The target is a GIY-YIG endonuclease from Caudoviricetes, possibly a single domain of the protein.

Target sequence: MSLGPTQAHERIDELGLLDASRNPGTYALQVAAPDGVEAVQRQYLTAKGHPLDDGMAERLAACDTVLYVGRSGDVYDRIMDHVDGEVRRASLLEAFDPVDVRGVWPDDDNTDVAERRRAQALAGPATAVWSDGTVF

Starting nanobody, numbered sequentially along the chain: DVQLQASGGGSVQAGGSLRLSCVASQNISSFPIVGWYRQVPGSQRERVALIIYGYIKYAGSVEGRFTISRDNAKNSIYLQMNNLKPEDSAVYYCRAGGDDKYWGQGTQVTVSS

Computed backbone of the complex, before any changes:
């Protein structure tokens, strides 16, 4: 089930972060990835016009949870852009729909370094994390 | 089911003003998202102005010239367009809702040099 703007707003509210998310920081969205490497590659190729690196596709297909980590000067606004569907999505989200807001970190800087550190902190044996073209 | 009817379009000279109105068939006070989009034939529809949970967003090309507002008592959404330019010519569509989206049929705006 694709995450809509009302659901995303409510989820950020449940996290207690509506006001805080109107600031710079990082965020994590859970995305829907299909079962199996072939399905992951087919869905990505259809959306992006080129395949994923085979290792990245294997990682995305193997994990129970797939997260997209991003950063913004206004995290709430950026999340709403991703989920509204009337604004061009970026990166992995062109291929795989967001299904949950997993976190917002307003204490993180709006930098590539902070985004990567957040992605690495969230990654694990059952959790693959996409950040800026890299899968952790 | 919510129906939206946009009006107020027309032809104006560059530098002129128009006010677009969009009237809903039912109460829209609970809808967190209302907005205006525009489309030129052969191009993708673009967002012009949006109110989302009280937060207002404008396209960069219209900021300072256009003002979105809503009147929940009248079930209406407005777009005040000032200092119009030929590149503002398009069909303007209103939108309302949340996760479900309702669209008006559009109103034509034509700005002459």
């Amino acid at each position: 089930m694709s995450l809509g703007p009302t659901q995303a707003h409510e989820r950020i509210d449940e996290l207690g972060l509506l006001d805080a998310s109107r600031n710079p920081g990082t965020y994590a969205l859970q995305v829907a990835a299909p079962d199996g490497v072939e399905a992951v590659q087919r869905q990505y190729l259809t959306a992006k016009g080129h395949p994923l690196d085979d290792g990245m596709a294997e990682r995305l297909a193997a994990c129970d949870t797939v997260l997209y980590v991003g950063r913004s000067g206004d995290v709430y606004d950026r999340i709403m852009d991703h989920v509204d569907g009337e604004v061009r999505r970026a990166s992995l989200l062109e291929a795989f729909d967001p299904v949950d807001v997993r976190g917002v970190w307003p204490d993180d800087d709006n930098t590539d370094v902070a985004e990567r550190r957040r992605a690495q902190a969230l990654a694990g044996p059952a959790t693959a994390v996409w950040s800026d073209g890299t899968v952790f | 089911d919510v129906q939206l009817q946009a009006s107020g379009g027309g032809s104006v000279q560059a530098g002129g003003s128009l006010r677009l109105s969009c009237v809903a068939s039912q109460n829209i006070s609970s809808f967190p998202i209302v907005g205006w989009y525009r489309q030129v034939p052969g191009s993708q529809r673009e967002r012009v102005a949006l109110i989302i949970y009280g937060y207002i967003k404008y396209a960069g090309s219209v900021e300072g010239r256009f003002t979105i507002s809503r009147d929940n008592a009248k079930n209406s959404i407005y777009l005040q367009m000032n200092n119009l330019k030929p590149e503002d010519s398009a069909v303007y569509y209103c939108r309302a809702g949340g996760d479900d989206k309702y669209w008006g049929q559009g109103t034509q705006v034509t700005v002459s040099s």

The structures and binding outcomes described here were all predicted by computation, not measured.

## Candidate 1: Y53I

In CDR2 of the starting nanobody, Y53 lay against the target's helical residue H9. Replacing it with isoleucine gave a candidate that ranked worse. The model could not place it reliably, so there were no new contacts to interpret, and the starting design remained the parent.

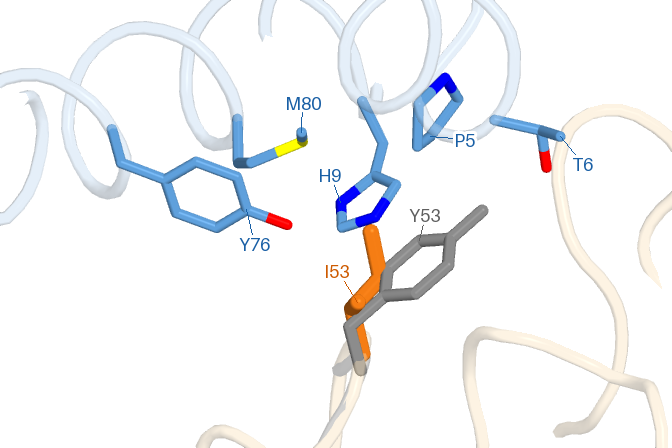
Y53I overlaid on the parent's pose near target H9, with the old side chain gray, the new one orange and target residues blue. Each close-up shows one of several predicted models, with close polar atoms joined by dashes; the text counts only contacts that most of the models share.

## Candidate 2: Y55T+D99K+K101I

Y55 in CDR2 touched target R22. In CDR3, D99 contacted target G4, T6 and Q7 and hydrogen-bonded to T6, while K101 formed salt bridges with target D84 and E86. Changing all three brought a large predicted loss. No dependable pose emerged, and the blame could not be assigned to any one mutation.

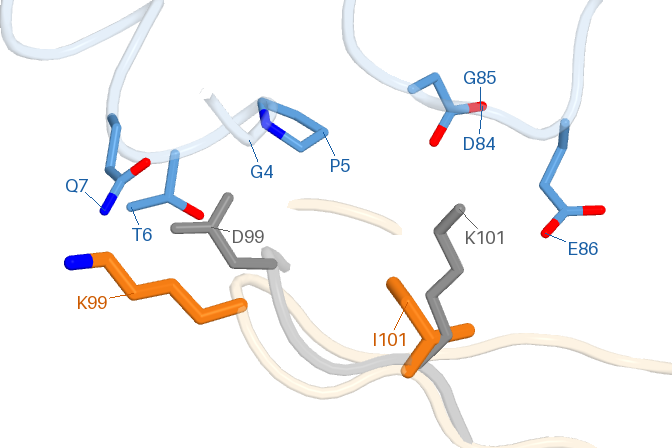
D99K and K101I overlaid on the parent's pose, near target T6, Q7, D84 and E86.

## Candidate 3: K57V

K57 in CDR2 rested on target D77 and paired its charge with both D77 and D81. Valine removed that charge, and the candidate was expected to be a stronger binder. It became the parent.

V57 packed against target Y76 and D77. Elsewhere, binder P32 and I33 gained contact with target T6, and binder Y37 with D84. A short hydrophobic side chain probably suited the neighboring tyrosine and let the nanobody settle differently, outweighing the lost salt bridges.

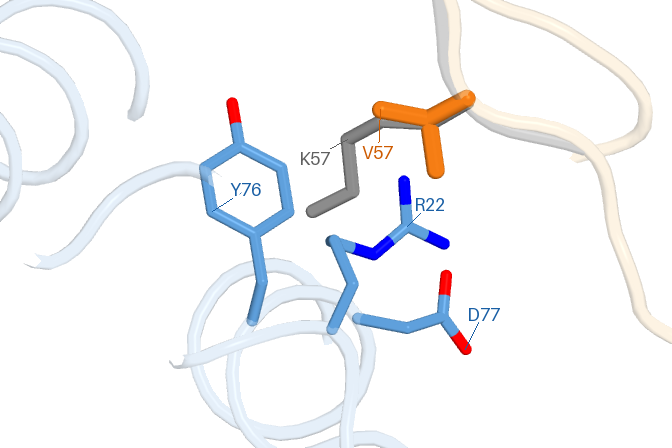
K57V beside target R22, Y76 and D77, with the old binder overlaid on the new pose.

## Candidate 4: Y53F

In the new parent, Y53 touched target T6, H9 and E10 and hydrogen-bonded to E10. Removing its hydroxyl left the ranking essentially unchanged, and the parent was kept. F53 retained the packing without the hydrogen bond, while binder R47 gained a salt bridge to target D84. The hydroxyl appeared dispensable.

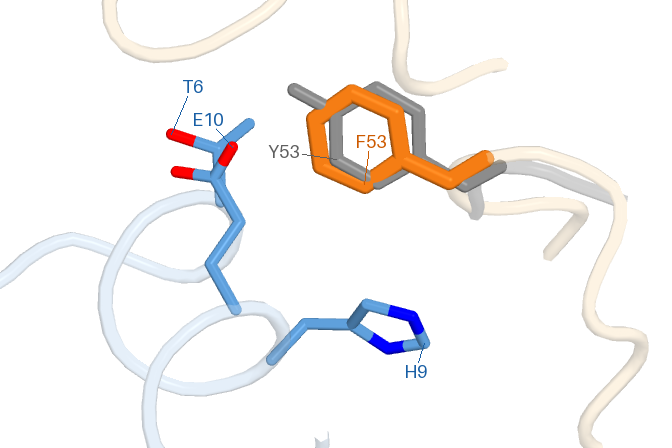
Y53F with target T6, H9 and E10.

## Candidate 5: I52L

I52 in CDR2 sat against target H9. Its isomer leucine was strongly disfavored by the calculation. L52 reached target P5 and M80 as well as H9, and binder D99 gained a hydrogen bond to Q7, but binder Y37 lost contact with E86. The added contacts did not explain the result; possibly this site preferred a side chain branched close to the backbone.

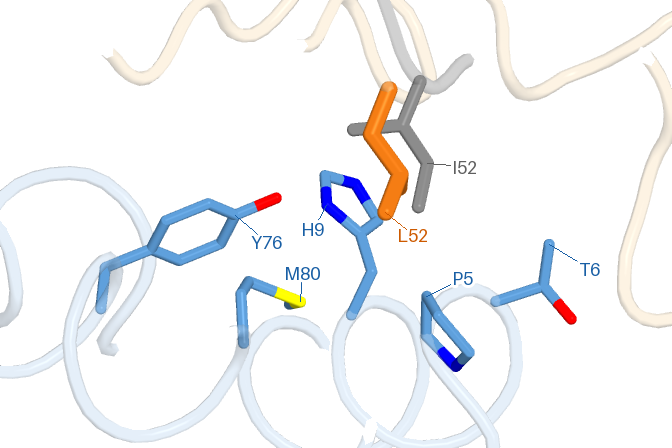
I52L among target P5, T6, H9, Y76 and M80.

## Candidate 6: Y53N

Asparagine replaced the Y53 ring that lay across target T6, H9 and E10. The model saw no appreciable change, so the parent stayed. N53 still touched H9 and hydrogen-bonded to E10, although the binder's I33, Y37 and Y55 lost contacts with T6, E86 and R22, respectively. In this parent, position 53 did not seem to need an aromatic ring.

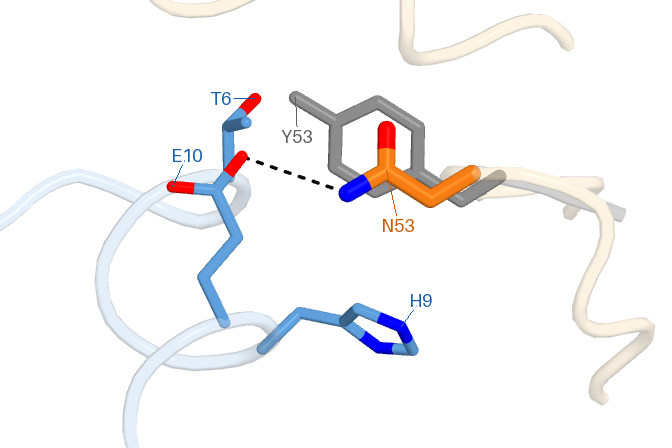
Y53N with target T6, H9 and E10.

## Candidate 7: I52V+Y53I+Y55T

Three CDR2 side chains shrank together. I52 had touched target H9, and Y53 had contacted T6, H9 and E10. Y55 had lain against H9, R22 and Y76 and hydrogen-bonded to the backbone of target L18. The combination ranked better and was carried forward.

V52 packed against P5 and H9 and made a backbone hydrogen bond to H9. I53 touched T6 and H9, and T55 kept only Y76. Smaller side chains may have let the CDR2 backbone approach the helix more favorably, though no mutation could be credited individually. Y53I alone had ranked worse in the starting design, so its effect may have depended on its neighbors.

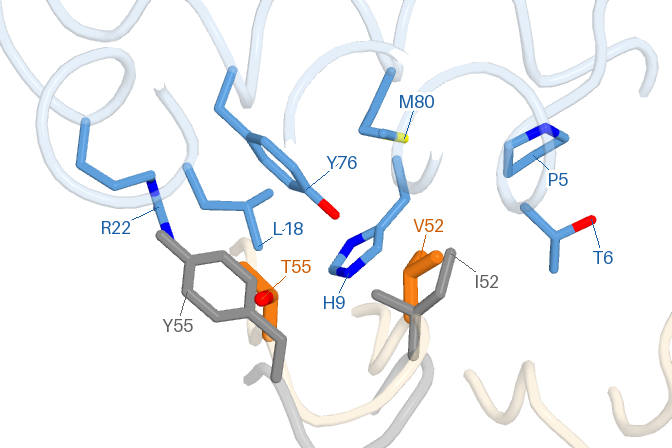
I52V and Y55T near target P5, H9, L18, R22 and Y76.

## Candidate 8: K101I

K101 in CDR3 both packed against target E86, a loop residue, and formed a salt bridge with it. With isoleucine there, the nanobody was more likely to bind, by the model, and this became the parent. I101 kept the packing without the charge pair. An exposed salt bridge often contributes little because water competes for both partners, so a less flexible, nonpolar contact may have served better. This mutation had also been part of candidate 2, where any benefit was hidden.

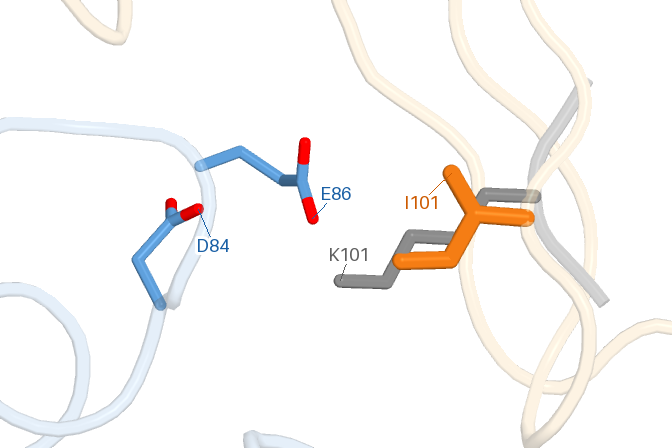
K101I beside target D84 and E86.

## Candidate 9: P32K+I53P+V57F

P32 in CDR1 contacted target T6, I53 contacted H9, and V57 lay against Y76 and D77. The triple mutant was expected to be a much weaker binder and had no trustworthy pose. Removing one proline and adding another could have reshaped two loops, and phenylalanine could have crowded position 57, but these possibilities were not separated.

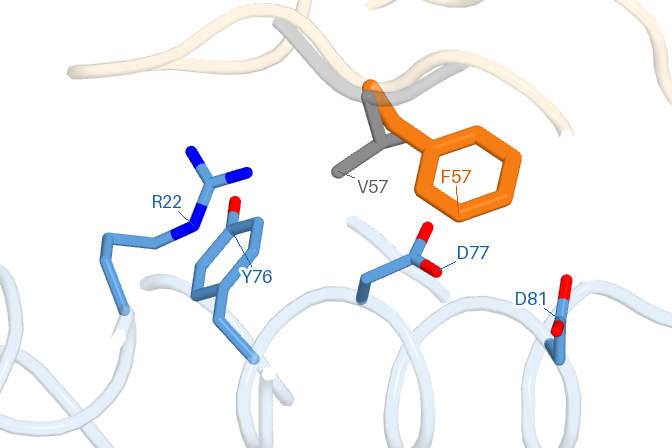
V57F overlaid on the parent's pose, near target R22, Y76, D77 and D81.

## Candidate 10: I53V+V57F+R95Y

These mutations altered I53 at target H9, V57 at Y76 and D77, and CDR3's R95, which formed a salt bridge with D84. The candidate ranked far worse, and the model found no convincing placement for it. Sharing V57F with candidate 9 cast suspicion on bulk at 57, but removing the R95 charge was also a plausible cause.

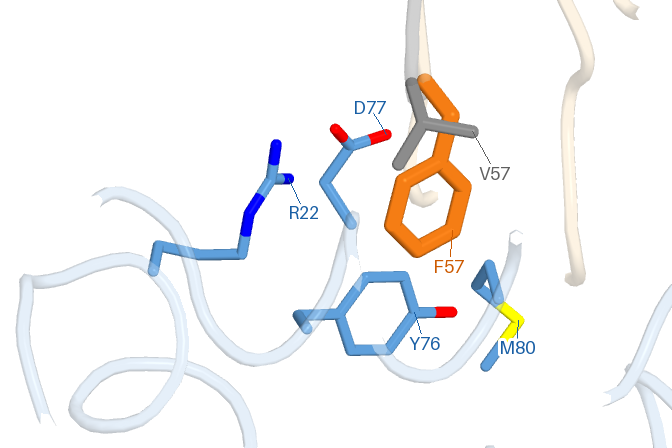
V57F overlaid on the parent's pose, near target R22, Y76, D77 and M80.

## Candidate 11: I33F

I33 in CDR1 rested on target P5. Enlarging it to phenylalanine produced a predicted loss. F33 still met P5, but binder V52 no longer did. Farther away, binder I101 lost its contact with target E86, and framework R45 lost its hydrogen bond to the E86 backbone. The ring may have nudged the whole nanobody out of position.

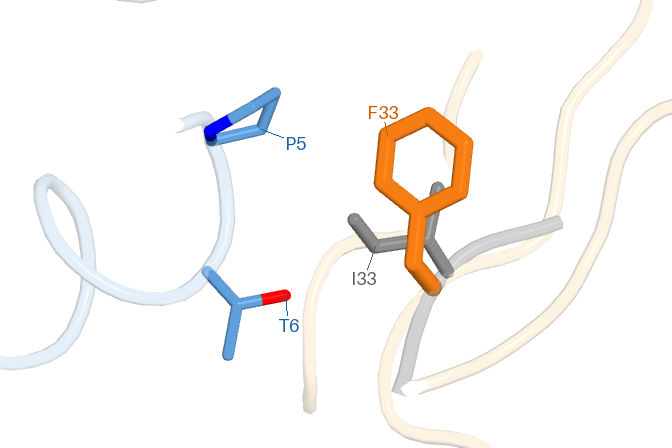
I33F with target P5 and T6.

## Candidate 12: T55D

T55 touched target Y76. Aspartate at this position made binding much less likely, by the model. D55 contacted and hydrogen-bonded to target H9, but sat near the like-charged D13. Binder R47 gained contacts with D77, M80 and D81, while R45 lost its salt bridge and hydrogen bond to E86, and V52 left P5. Repulsion from D13 and the shifted pose probably outweighed the additions.

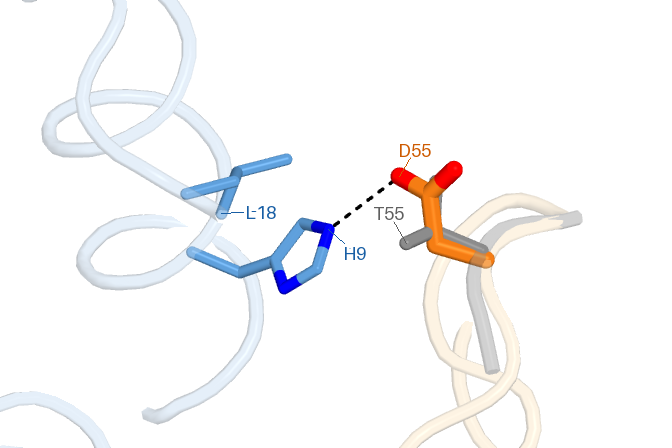
T55D near target H9 and L18, with the old binder overlaid on the new pose.

## Candidate 13: L50R

L50 in CDR2 only grazed target D84, within an acidic stretch of helix. Arginine here was heavily disfavored by the calculation. R50 formed salt bridges with D77, D81 and D84 and packed against M80, while binder R45 lost its hydrogen bond to the E86 backbone. The contacts alone gave little reason for so large a loss. Binder R47 and R95 already served those aspartates, so another arginine may have competed with them.

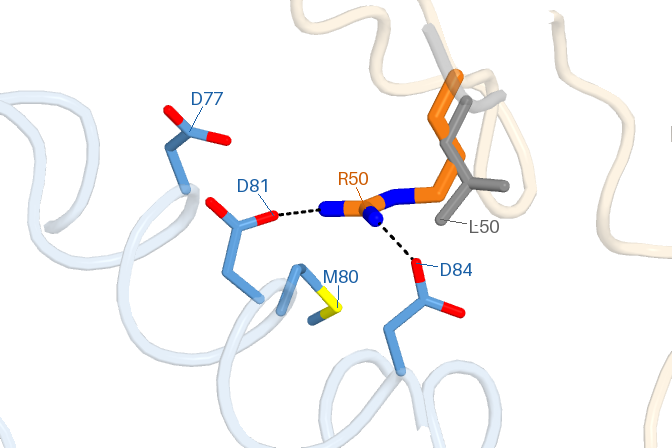
L50R facing target D77, M80, D81 and D84.

## Candidate 14: I33T+I53R+Y58F

I33 touched target P5, I53 touched H9, and Y58 in CDR2 made only marginal contact with D77. Together, the three mutations gave a steep predicted loss. T33 hydrogen-bonded to T6, R53 contacted H9 and formed a salt bridge with E10, and F58 stayed marginal. However, binder R45 lost its polar bonds to target E86, and I101 lost its packing there. New bonds at one end of the interface may have come at the expense of the other, with no single mutation clearly responsible.

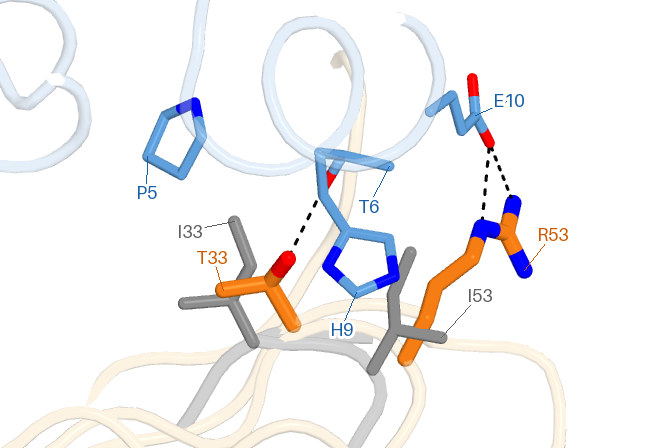
I53R and I33T near target P5, T6, H9 and E10.

## Candidate 15: V52S

V52 packed against target P5 and H9, with its backbone hydrogen-bonded to H9. The serine variant ranked far below the parent and could not be positioned with confidence. Serine retained the backbone atoms needed for that bond, so the loss probably reflected the missing nonpolar, branched side chain. This agreed with the shape preference suggested by I52L.

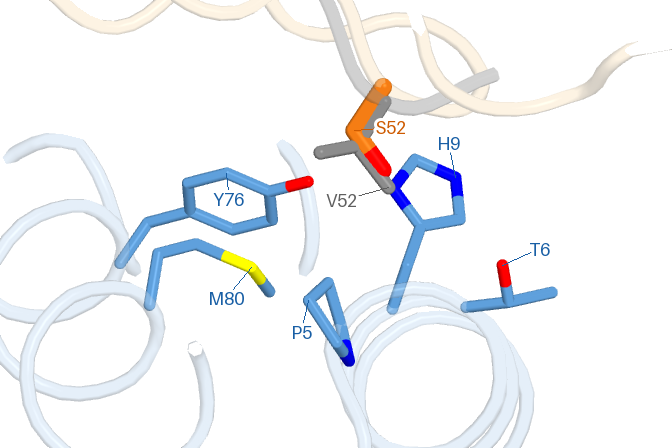
V52S overlaid on the parent's pose, among target P5, T6, H9, Y76 and M80.

## Candidate 16: L50N

L50, in slight contact with target D84, was changed to the similarly sized but polar asparagine. This candidate was expected to be a weaker binder. N50 brushed D84 just as lightly, so the contacts offered no explanation. Since arginine had also been disfavored, leucine may have mattered for the nanobody's own packing beneath CDR2.

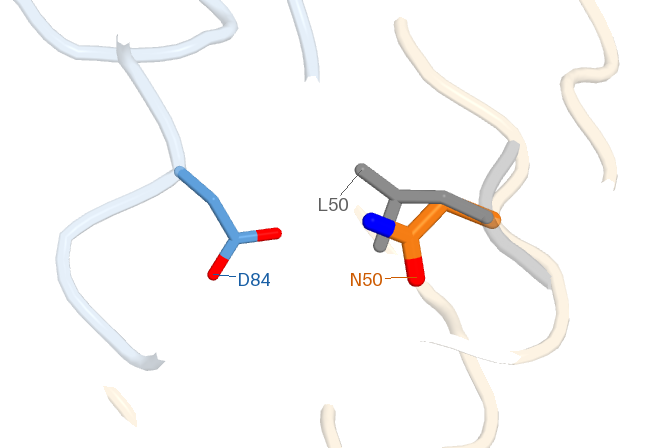
L50N beside target D84.

## Candidate 17: T55L

Leucine replaced T55 at its contact with target Y76. The calculation disfavored the change, though less severely than aspartate. L55 kept Y76 and also reached H9, so lost packing at this position was not the cause. Both replacements had moved into contact with H9, suggesting that a short, neutral side chain fitted better in this version of the loop.

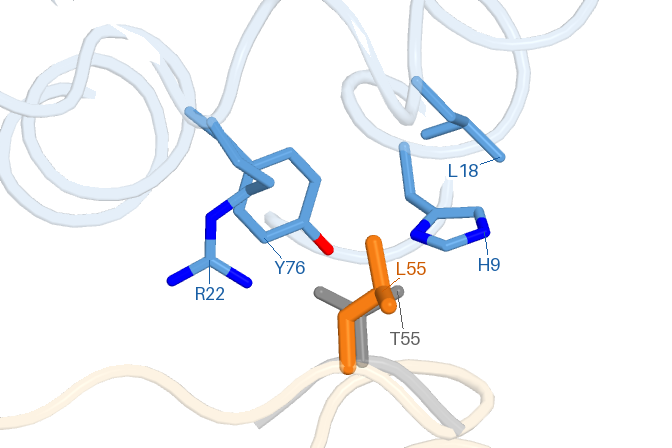
T55L among target H9, L18, R22 and Y76.

## Candidate 18: I33V

I33, against target P5, was shortened by one carbon to valine. There was neither a clear predicted gain nor a clear loss, and the parent was retained. V33 only skimmed P5 and T6. Set beside I33F, this suggested that the position tolerated a little less bulk more readily than a large ring.

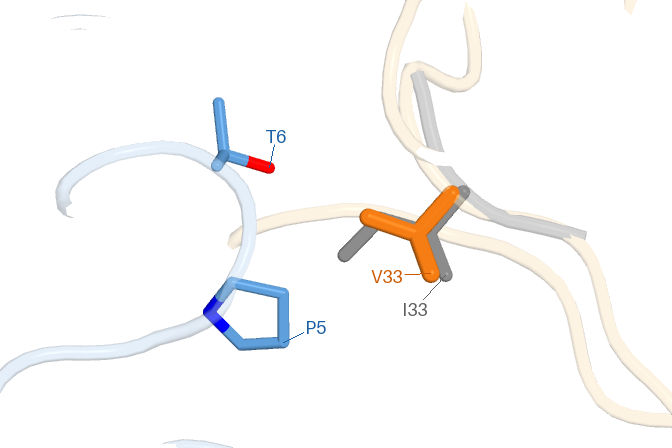
I33V with target P5 and T6.

## The resulting nanobody

The best design overall was candidate 8, which carried I52V+Y53I+Y55T+K57V+K101I. It ranked far better than the starting nanobody and had a confidently predicted interface.

Final sequence: DVQLQASGGGSVQAGGSLRLSCVASQNISSFPIVGWYRQVPGSQRERVALIVIGTIVYAGSVEGRFTISRDNAKNSIYLQMNNLKPEDSAVYYCRAGGDDIYWGQGTQVTVSS

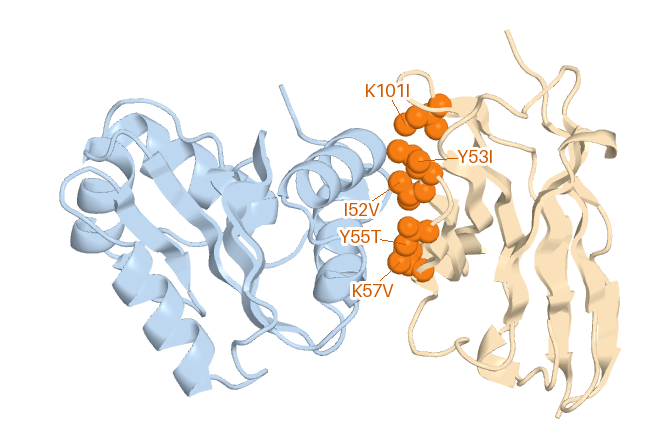
The whole final complex, with the target pale blue, the binder pale orange and the side chains that differ from the start as orange spheres.

## What the predictions favored against this target

On the helical surface formed by target P5, T6, H9, Y76 and D77, the predictions favored compact, uncharged side chains. Binder V52 was especially sensitive, packing against P5 and H9 while its backbone bonded to H9. T55 and V57 met Y76, and the backbone of binder I56 hydrogen-bonded to target R22. P32 and I33 covered T6 and P5, with valine also acceptable at 33. Position 53, beside H9, accepted varied side chains, apparently depending on the rest of the loop.

The target's acidic patch was met by arginines present from the start: binder R47 with D77 and D81, R95 with D84, and R45 with E86. Their individual contributions were not isolated, but several disfavored candidates lost R45's hold on E86. Binder I101 and W103 also packed against E86, while framework Y37 contacted D84 and V87, and Q44 met R88.

Further positive charge was not automatically useful. The predictions preferred valine at 57 and isoleucine at 101 to salt-bridging lysines, and leucine at 50 to either arginine or asparagine. They argued against an aromatic ring at 33, leucine or serine at 52, and leucine or a negative charge at 55, with a less certain warning against bulk at 57. Overall, they favored a compact CDR2 that fitted against the helices while the nanobody kept its contacts with the E86 loop.